Q: Which surface of the target does this 94-residue minibinder cover? The target is an HTH araC/xylS-type domain-containing protein from Actinomycetota.

Target sequence: MGEGLAAVHPALTPFVCSIVVYDVTFGGPGVHIGMPSTALTFVLPVDEPLEVSWDGAPDTRTVGWSSVSGLHTTAAAVHHGDRQRGIQLSLTPAGARALWGVPASALAGELLHLDDVDAGLSDLAERLAAETTWDGRLAALEGALLASLRRHEHPPPRPEVARAMALLTRGVPVAAAAGDVGYSRRRLSTLVRDEVGLTPKTYQRLARFSRAHGRLRRAVLDGEVSVARVAAESGYADQAHLAREWTGFAGCSPTEWVRREFPIVQATGDRGAGP

Starting binder: MINVSFYLGFISEEDAEKMREYLEEEGIDITAEQVREIMSEVAEKFKEENGSPVVEINDDYDLLLSIMAEVAEDHGLDSSDANLLINLAKEFEA

This is the structural model for those sequences.
Amino acid sequence: MGEGLAAVHPALTPFVCSIVVYDVTFGGPGVHIGMPSTALTFVLPVDEPLEVSWDGAPDTRTVGWSSVSGLHTTAAAVHHGDRQRGIQLSLTPAGARALWGVPASALAGELLHLDDVDAGLSDLAERLAAETTWDGRLAALEGALLASLRRHEHPPPRPEVARAMALLTRGVPVAAAAGDVGYSRRRLSTLVRDEVGLTPKTYQRLARFSRAHGRLRRAVLDGEVSVARVAAESGYADQAHLAREWTGFAGCSPTEWVRREFPIVQATGDRGAGP
Amino acid sequence: MINVSFYLGFISEEDAEKMREYLEEEGIDITAEQVREIMSEVAEKFKEENGSPVVEINDDYDLLLSIMAEVAEDHGLDSSDANLLINLAKEFEA
């Protein structure tokens, strides 16, 4: 098996949204924008360590053989040479507790190494380096993650919190989501912050941004870019409203983001690497 | 961050039976026709709400999960099975 989406073991599916084997050639050194989203990110590079910082904050730069982050509202700057190879996982918020033994809220806004969060996984990068095939690396990763599930308690979130967060994802206002599940806004805020480290409003804004980001990315790949349409379809009042929120999350305008991340859209296919 | 996507659409009778077998191994009692109904309803709702049948995983997972859980419950499944159903949709994209 080569690059692309890998299978996720059934027991991991409540915690792991995707496992991606990536092998990207950039043609030279540069910086890739790691966009905020409602999924947590875990990266295990091979051959070269991962170099990442928060956008605009070079003093947060870290270099290592693993990167663990929670939900964040600032873009990450991912520095690269000619080529980047590795495994990337996207996790649900519940995945932090299940796999790292800490709530996602403990990771919010952090750029950590695996050693910083779970001693039982401290040798994972070394174990992956000892494997010579992607199948071997994926099997080692799967075994380590399943062992993590056995080491940690991972009760499901409160049903009311899960429902409220699902409503926020679909654009329901915070007050209405709280009312739907029988909570005051204050109670919902406490429970959502305890789960993900963000207020319900910030989570809703992040979810709305994720929709806009995915829509703009898809529009670029399909060759039919309209930032105004993306704004209208993603629940923004207008293009200016989207541009302000985009700049807050991504560190640049939507138009500039397209220019930076898609300089030659049809040259080699998606930067996501999977066919 | 690497972006990956998959198409969420029509599931063949053959793929629905493979999905049914997978779900049975995981302890979920379901028919291939129910699998097809669930996946069709989810694909329709997702396309309407997302504006595209393509799931951008890093951006759309929570939306897809909300829709999948809703549809699964309407068909008598536990909403906790929604992540497993999404995993299958990735495996069997049309």
């Amino acid at each position: 098996m080569g690059e692309g989406l890998a299978a996720v073991h059934p027991a991991l599916t409540p915690f792991v949204c995707s496992i991606v084997v990536y092998d990207v050639t950039f043609g030279g050194p540069g910086v890739h924008i790691g966009m905020p989203s409602t999924a947590l990110t875990f990266v295990l590079p091979v051959d070269e360590p991962l170099e990442v910082s928060w956008d605009g904050a070079p003093d947060t730069r870290t270099v290592g053989w693993s990167s663990v982050s929670g939900l964040h509202t600032t873009a990450a700057a991912v520095h690269h040479g000619d080529r980047q190879r590795g495994i990337q996982l996207s996790l649900t918020p519940a995945g932090a507790r299940a796999l790292w033994g800490v709530p996602a809220s403990a990771l919010a806004g952090e750029l950590l190494h695996l050693d910083d969060v779970d001693a039982g996984l401290s040798d994972l990068a070394e174990r992956l380096a000892a494997e010579t095939t992607w199948d071997g690396r994926l099997a080692a990763l799967e075994g380590a993650l399943l062992a993590s599930l056995r080491r940690h308690e991972h009760p499901p979130p409160r049903p009311e919190v899960a429902r409220a967060m699902a409503l926020l994802t679909r654009g329901v206002p915070v007050a209405a989501a709280a009312g739907d599940v029988g909570y005051s806004r204050r109670r919902l805020s406490t429970l959502v912050r305890d789960e993900v480290g963000l207020t319900p409003k910030t989570y809703q804004r992040l979810a709305r941004f994720s929709r806009a980001h995915g829509r703009l990315r898809r529009a670029v790949l399909d060759g039919e870019v309209s930032v105004a349409r993306v704004a209208a379809e993603s629940g923004y009042a207008d293009q200016a409203h989207l541009a302000r929120e985009w700049t807050g999350f991504a560190g640049c305008s939507p138009t500039e983001w397209v220019r930076r991340e898609f300089p030659i859209v049809q040259a080699t296919g998606d930067r996501g690497a999977g066919p | 961050m690497i972006n990956v996507s998959f198409y969420l659409g029509f599931i063949s009778e053959e793929d629905a039976e493979k999905m049914r077998e997978y779900l049975e191994e995981e302890g979920i009692d379901i028919t291939a026709e129910q699998v097809r109904e669930i996946m069709s309803e989810v694909a329709e709702k997702f396309k309407e709400e997302n504006g595209s049948p393509v799931v951008e995983i890093n951006d759309d997972y929570d939306l897809l999960l909300s829709i999948m859980a809703e549809v699964a419950e309407d068909h008598g499944l536990d909403s906790s099975d929604a992540n497993l159903l999404i995993n299958l949709a990735k495996e069997f994209e049309a």

A: It covers target strand residues such as Cys17, Tyr22 and Gln88, a helical patch around Pro10, and a positively charged stretch bearing Arg170, Arg211, Arg215, Arg217 and Arg218. All structures and binding outcomes here are computed estimates, and none has been measured.

Q: With the starting binder as the current lead, is binding better after Asn50→Gln + Ser52→Tyr?

A: No, it's predicted to be far worse. Binder Asn50 loses its backbone hydrogen bond to target Arg215, neither new residue finds a lasting contact, and the binder shifts.

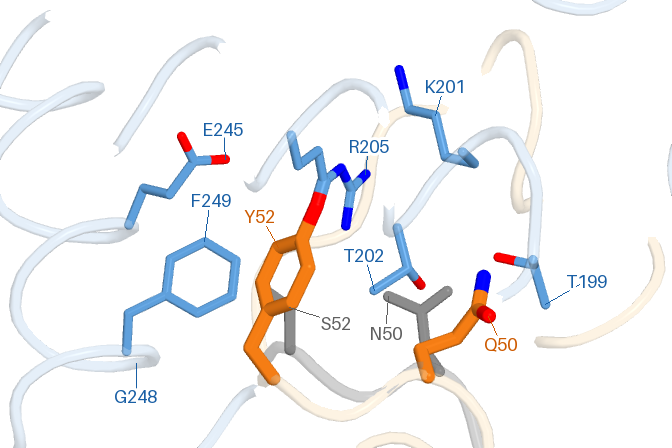
Asn50→Gln + Ser52→Tyr, with old side chains gray, new ones orange, and target residues including Arg205 and Phe249 blue. These views use one predicted model apiece and draw its polar contacts as dashes; the description keeps to bonds found in a majority of the models.

Q: Does Asn50→Asp + Tyr61→Lys strengthen the binder's hold?

A: No, predicted binding gets much weaker. The original residues meet target Arg215 and Cys17, respectively. This candidate can't be placed reliably, so its contacts offer no explanation.

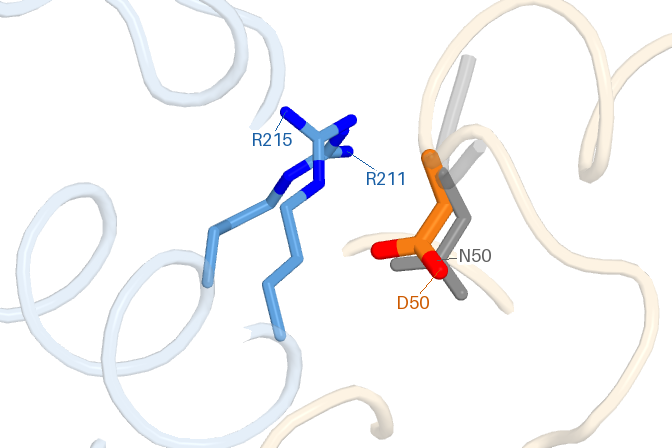
Asn50→Asp, overlaid on the earlier pose beside target Arg211 and Arg215.

Q: Is Val54→Phe + Asp62→Glu stronger or weaker than the current lead?

A: Much weaker, as modelled. Phenylalanine rests against target Arg218 as valine does, but glutamate trades aspartate's hydrogen bond to target Thr38 and contact with Thr169 for packing against Thr92. The longer acid may fit poorly.

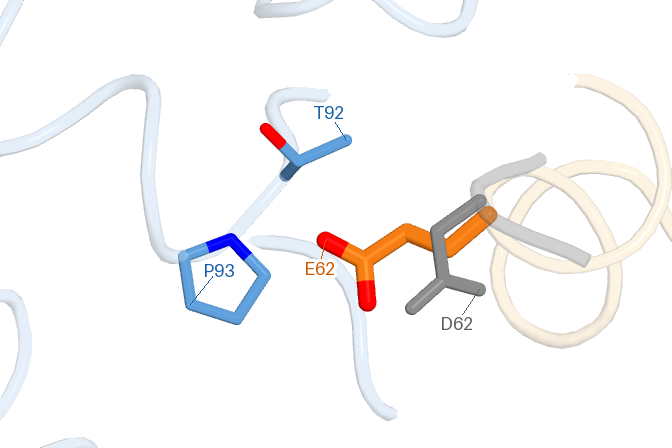
Asp62→Glu with target Thr92 and Pro93.

Q: Should Asn3→Tyr + Glu56→Trp be avoided?

A: Yes, predicted binding drops sharply, and no dependable pose emerges. Binder Asn3 originally touches target Arg217, while binder Glu56 forms salt bridges with Arg217 and Arg218. Uncharged tryptophan can't replace those bridges, a plausible cause.

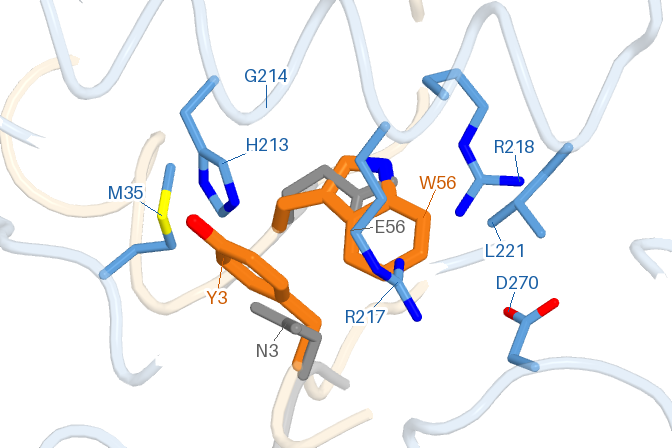
Asn3→Tyr + Glu56→Trp, overlaid on the earlier pose near target Arg217 and Arg218.

Q: Would Ser5→Lys + Leu84→Met be a stronger or weaker candidate?

A: Far weaker, the prediction suggests. The binder sits differently, losing serine's hydrogen bond to target Arg218 and leucine's packing against target Pro10. Lysine ends up near target Arg244, where like charges may repel.

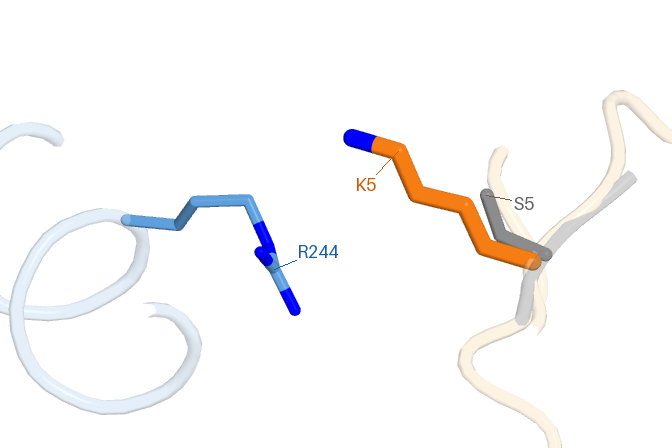
Ser5→Lys with target Arg244.

Q: Is Glu70→Val + Glu91→Lys favourable for binding?

A: No, it's computed to be strongly unfavourable, with no trustworthy placement. Binder Glu70 originally pairs with target Arg170, while binder Glu91 only grazes target Ala7. Removing two acids and adding a base probably suits this arginine-rich surface badly.

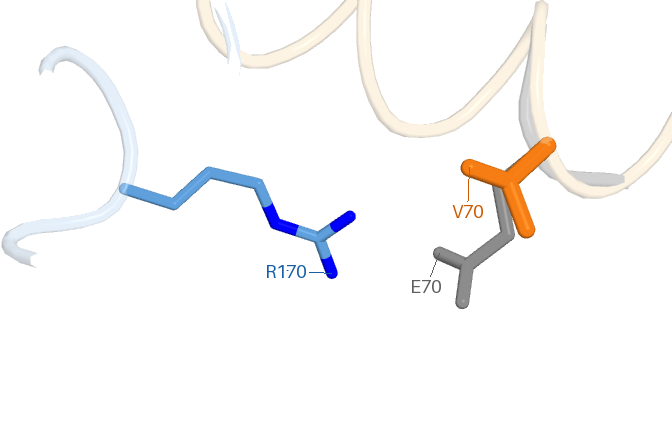
Glu70→Val, overlaid on the earlier pose beside target Arg170.

Q: Is binding better after Ile2→Ala + Glu49→Asp?

A: No, it's predicted to be much worse, and the pose is uncertain. Binder Ile2 normally lies against target Tyr22 and Gln88, and binder Glu49 forms a salt bridge with target Arg170. Both shorter replacements may struggle to reach their partners.

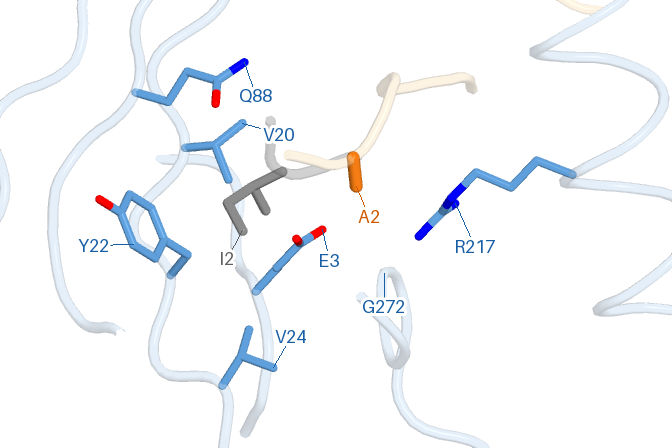
Ile2→Ala with target Val20, Tyr22 and Gln88.

Q: Does Ile2→Glu + Glu49→Met tighten the hold?

A: No, modelled binding weakens greatly, again without a reliable pose. One edit puts charge at a packing site and the other removes a charged partner of target Arg170. Either could be responsible.

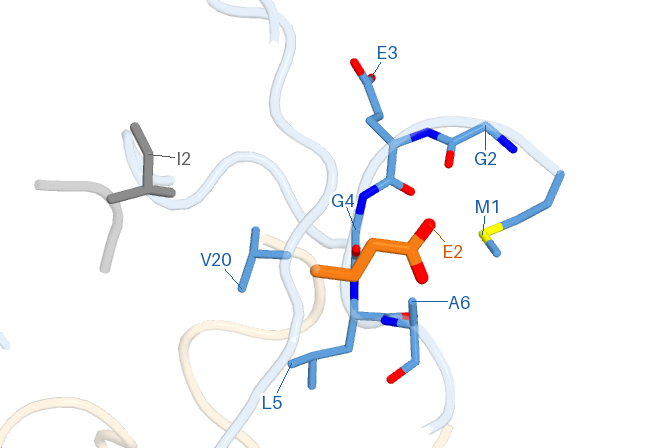
Ile2→Glu, overlaid on the earlier pose near target Glu3, Leu5 and Val20.

Q: Is Ser5→Tyr + Glu56→Asp stronger or weaker than the current lead?

A: Far weaker, by prediction. Tyrosine gives up serine's bond to target Arg218 but hydrogen-bonds to Arg217 and touches Leu221. Aspartate loses both of glutamate's salt bridges, suggesting that reach matters as well as charge.

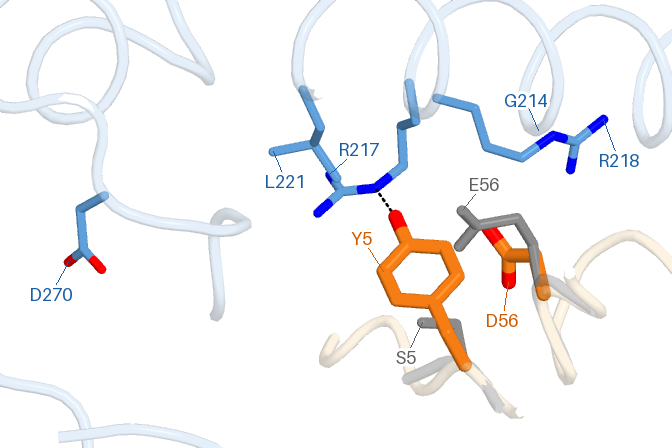
Ser5→Tyr + Glu56→Asp with target Arg217, Arg218 and Leu221.

Q: Should Ile57→Tyr + Asp62→Ala be avoided?

A: Yes, expected binding falls steeply. Tyrosine keeps isoleucine's contacts with target Leu5 and Ser18, whereas alanine loses the hydrogen bond to target Thr38 and hardly reaches Thr169. That points toward the alanine, without isolating it.

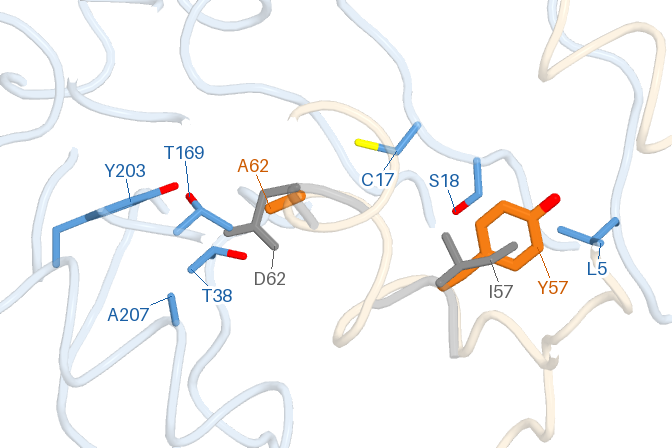
Ile57→Tyr + Asp62→Ala with target Leu5, Ser18, Thr38 and Thr169.

Q: Would Val4→Ala + Glu26→Gln be a stronger or weaker candidate?

A: Stronger, the prediction says, and it becomes the current lead. Alanine keeps contact with target Leu5 but loses Val20, and glutamine meets target Pro10 as glutamate does. Binder Asp62 gains packing against target Thr38. The smaller side chain or lost charge may help the binder settle, but the contacts don't clearly explain the gain.

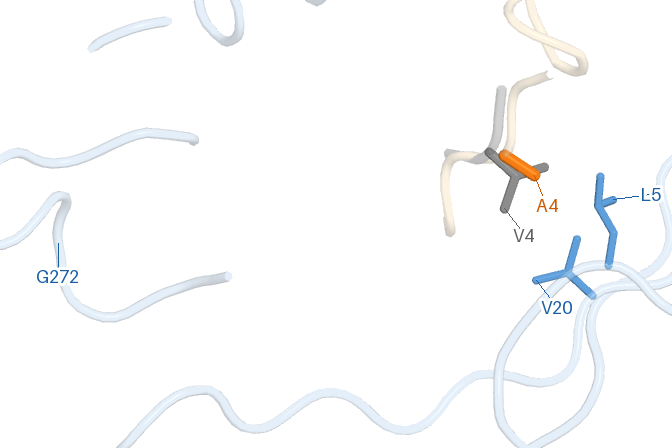
Val4→Ala with target Leu5, Val20 and Gly272.

Q: With both edits carried forward, is Glu73→Lys + Leu84→Met favourable?

A: No, it's predicted to be unfavourable. Binder position 73 has no stable contact either way. Leucine touches target Pro10 and Thr13, while methionine keeps only Pro10 and the binder shifts. Branched leucine may fit this patch better.

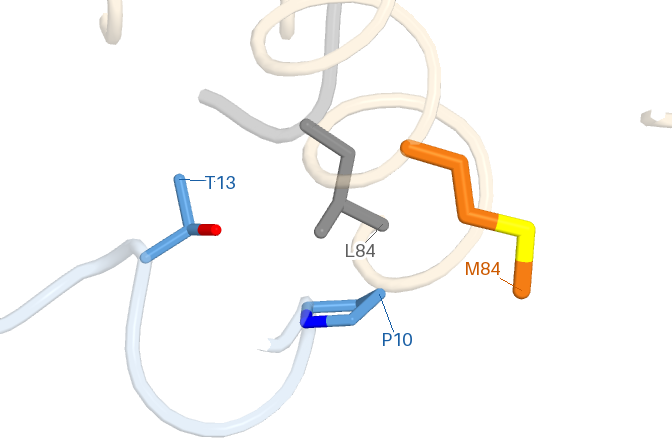
Leu84→Met with target Pro10 and Thr13.

Q: Is binding better after Asn3→Trp + Asp62→Leu?

A: No, it's modelled as worse. Tryptophan retains contact with target Arg217, but the pose moves. Leucine meets target Thr92, forfeiting the hydrogen bond to Thr38 and salt bridge with Arg211 that aspartate makes in the current lead. This site seems to prefer a short acid.

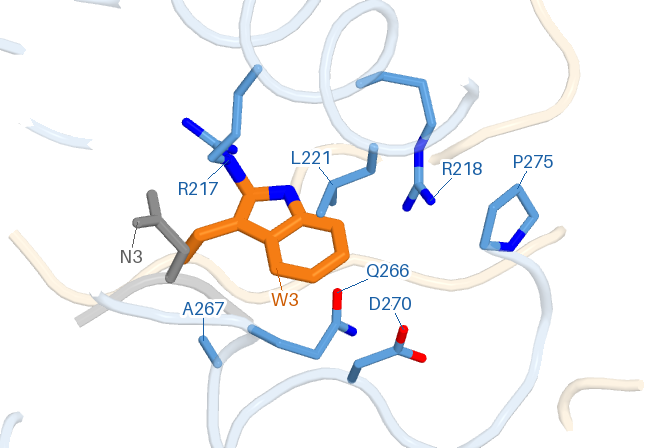
Asn3→Trp with target Arg217, Arg218 and Leu221.

Q: Does Asn3→Tyr + Asp74→Lys strengthen the hold?

A: No, predicted binding stays roughly level, so the current lead stands. Tyrosine touches target His213 as well as Arg217, binder position 74 stays out of steady contact, and binder Ser5 loses its bond to target Arg218. Tyrosine's apparent tolerance here suggests Glu56→Trp is the harmful half of that earlier pair.

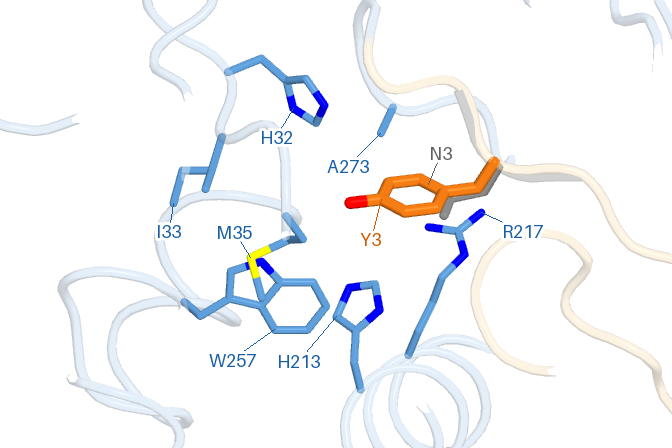
Asn3→Tyr with target His213 and Arg217.

Q: Is Tyr61→Ile + Glu70→Ser stronger or weaker than the current lead?

A: Much weaker, as computed. Isoleucine preserves tyrosine's contact with target Cys17, but serine loses the salt bridge to target Arg170. Binder Glu56 also loses its bridge to target Arg218, so reduced charge pairing is a likely contributor.

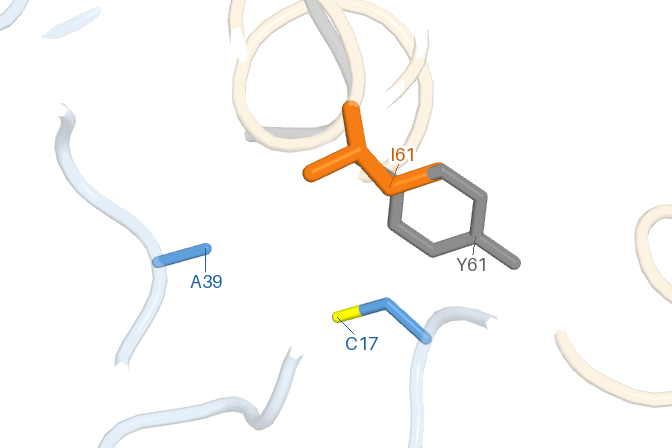
Tyr61→Ile with target Cys17 and Ala39.

Q: Should Asp59→His + Glu70→Asp be avoided?

A: Yes, predicted binding drops. Histidine still lies against target Ser210, His213 and Gly214, but hydrogen-bonds to Ser210 instead of His213 and Arg211. Binder Asp70 keeps the bridge to target Arg170, while binder Asp62 loses its bridge to target Arg211. The bulkier ring may disturb this polar network.

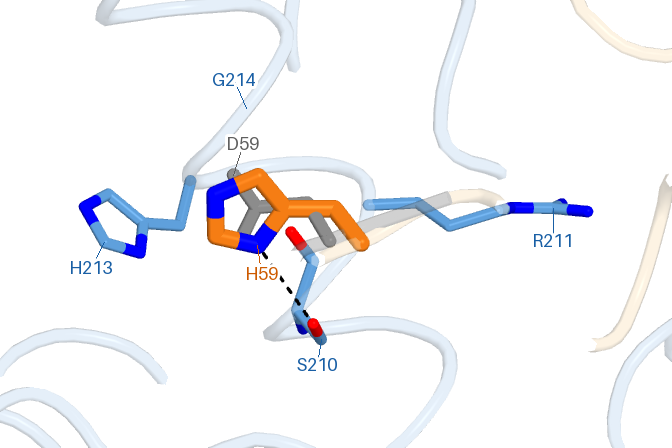
Asp59→His with target Ser210, Arg211, His213 and Gly214.

Q: Is Met1→Phe + Lys90→Met favourable?

A: Yes, it's predicted to be favourable, and it becomes the current lead. Phenylalanine keeps the backbone hydrogen bond to target His32, adds one to Gln88, and nestles against Gly34, Thr41 and Ala76. Binder Met90 lacks lysine's hydrogen bond to the backbone of target Cys17. Elsewhere, binder Ser66 gains a bond to target Arg170, while binder Asp62 loses its bridge to target Arg211. The aromatic packing plausibly outweighs the losses, though neither edit appears alone.

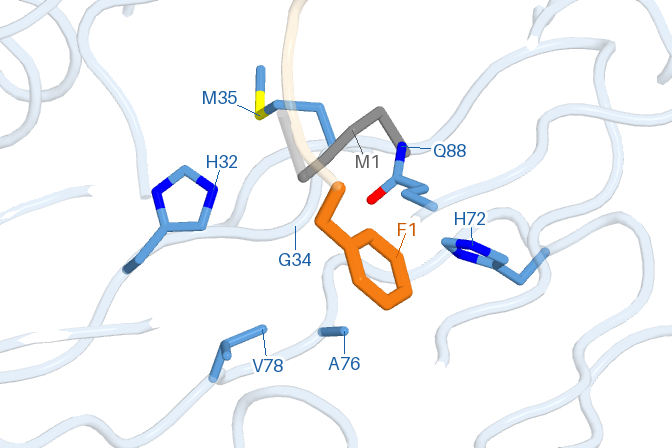
Met1→Phe with target His32, Gly34, Ala76 and Gln88.

Q: Which design comes out best overall?

A: The one carrying Met1→Phe + Val4→Ala + Glu26→Gln + Lys90→Met. It is predicted to bind better than the start, with a confidently modelled interface.

Final binder: FINASFYLGFISEEDAEKMREYLEEQGIDITAEQVREIMSEVAEKFKEENGSPVVEINDDYDLLLSIMAEVAEDHGLDSSDANLLINLAMEFEA

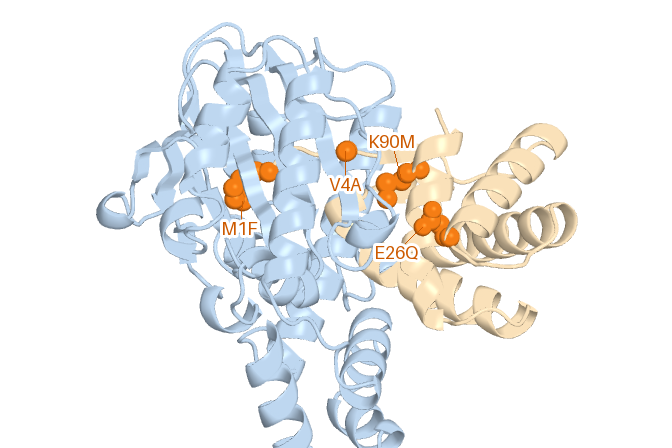
The whole complex, with the target pale blue, the binder pale orange and the side chains changed from the start as orange spheres.

Q: What does this target want from a binder?

A: The predictions favour acids facing its arginines: binder Glu49 and Glu70 at target Arg170, binder Asp60 at target Arg211, and the long binder Glu56 at target Arg217 and Arg218. They also favour short, hydrogen-bonding aspartates at binder positions 59 and 62, facing target His213 and Thr38. Hydrophobic packing comes from binder Phe1, Ile2 and Ile57 around the target's strands, and binder Leu84 at target Pro10.

They argue against neutralising those acids, shortening binder Glu56, lengthening binder Asp62, or shrinking or charging binder Ile2. Both candidates replacing binder Asn50 also fare badly. Because every candidate combines two edits, these preferences for individual positions remain inferences.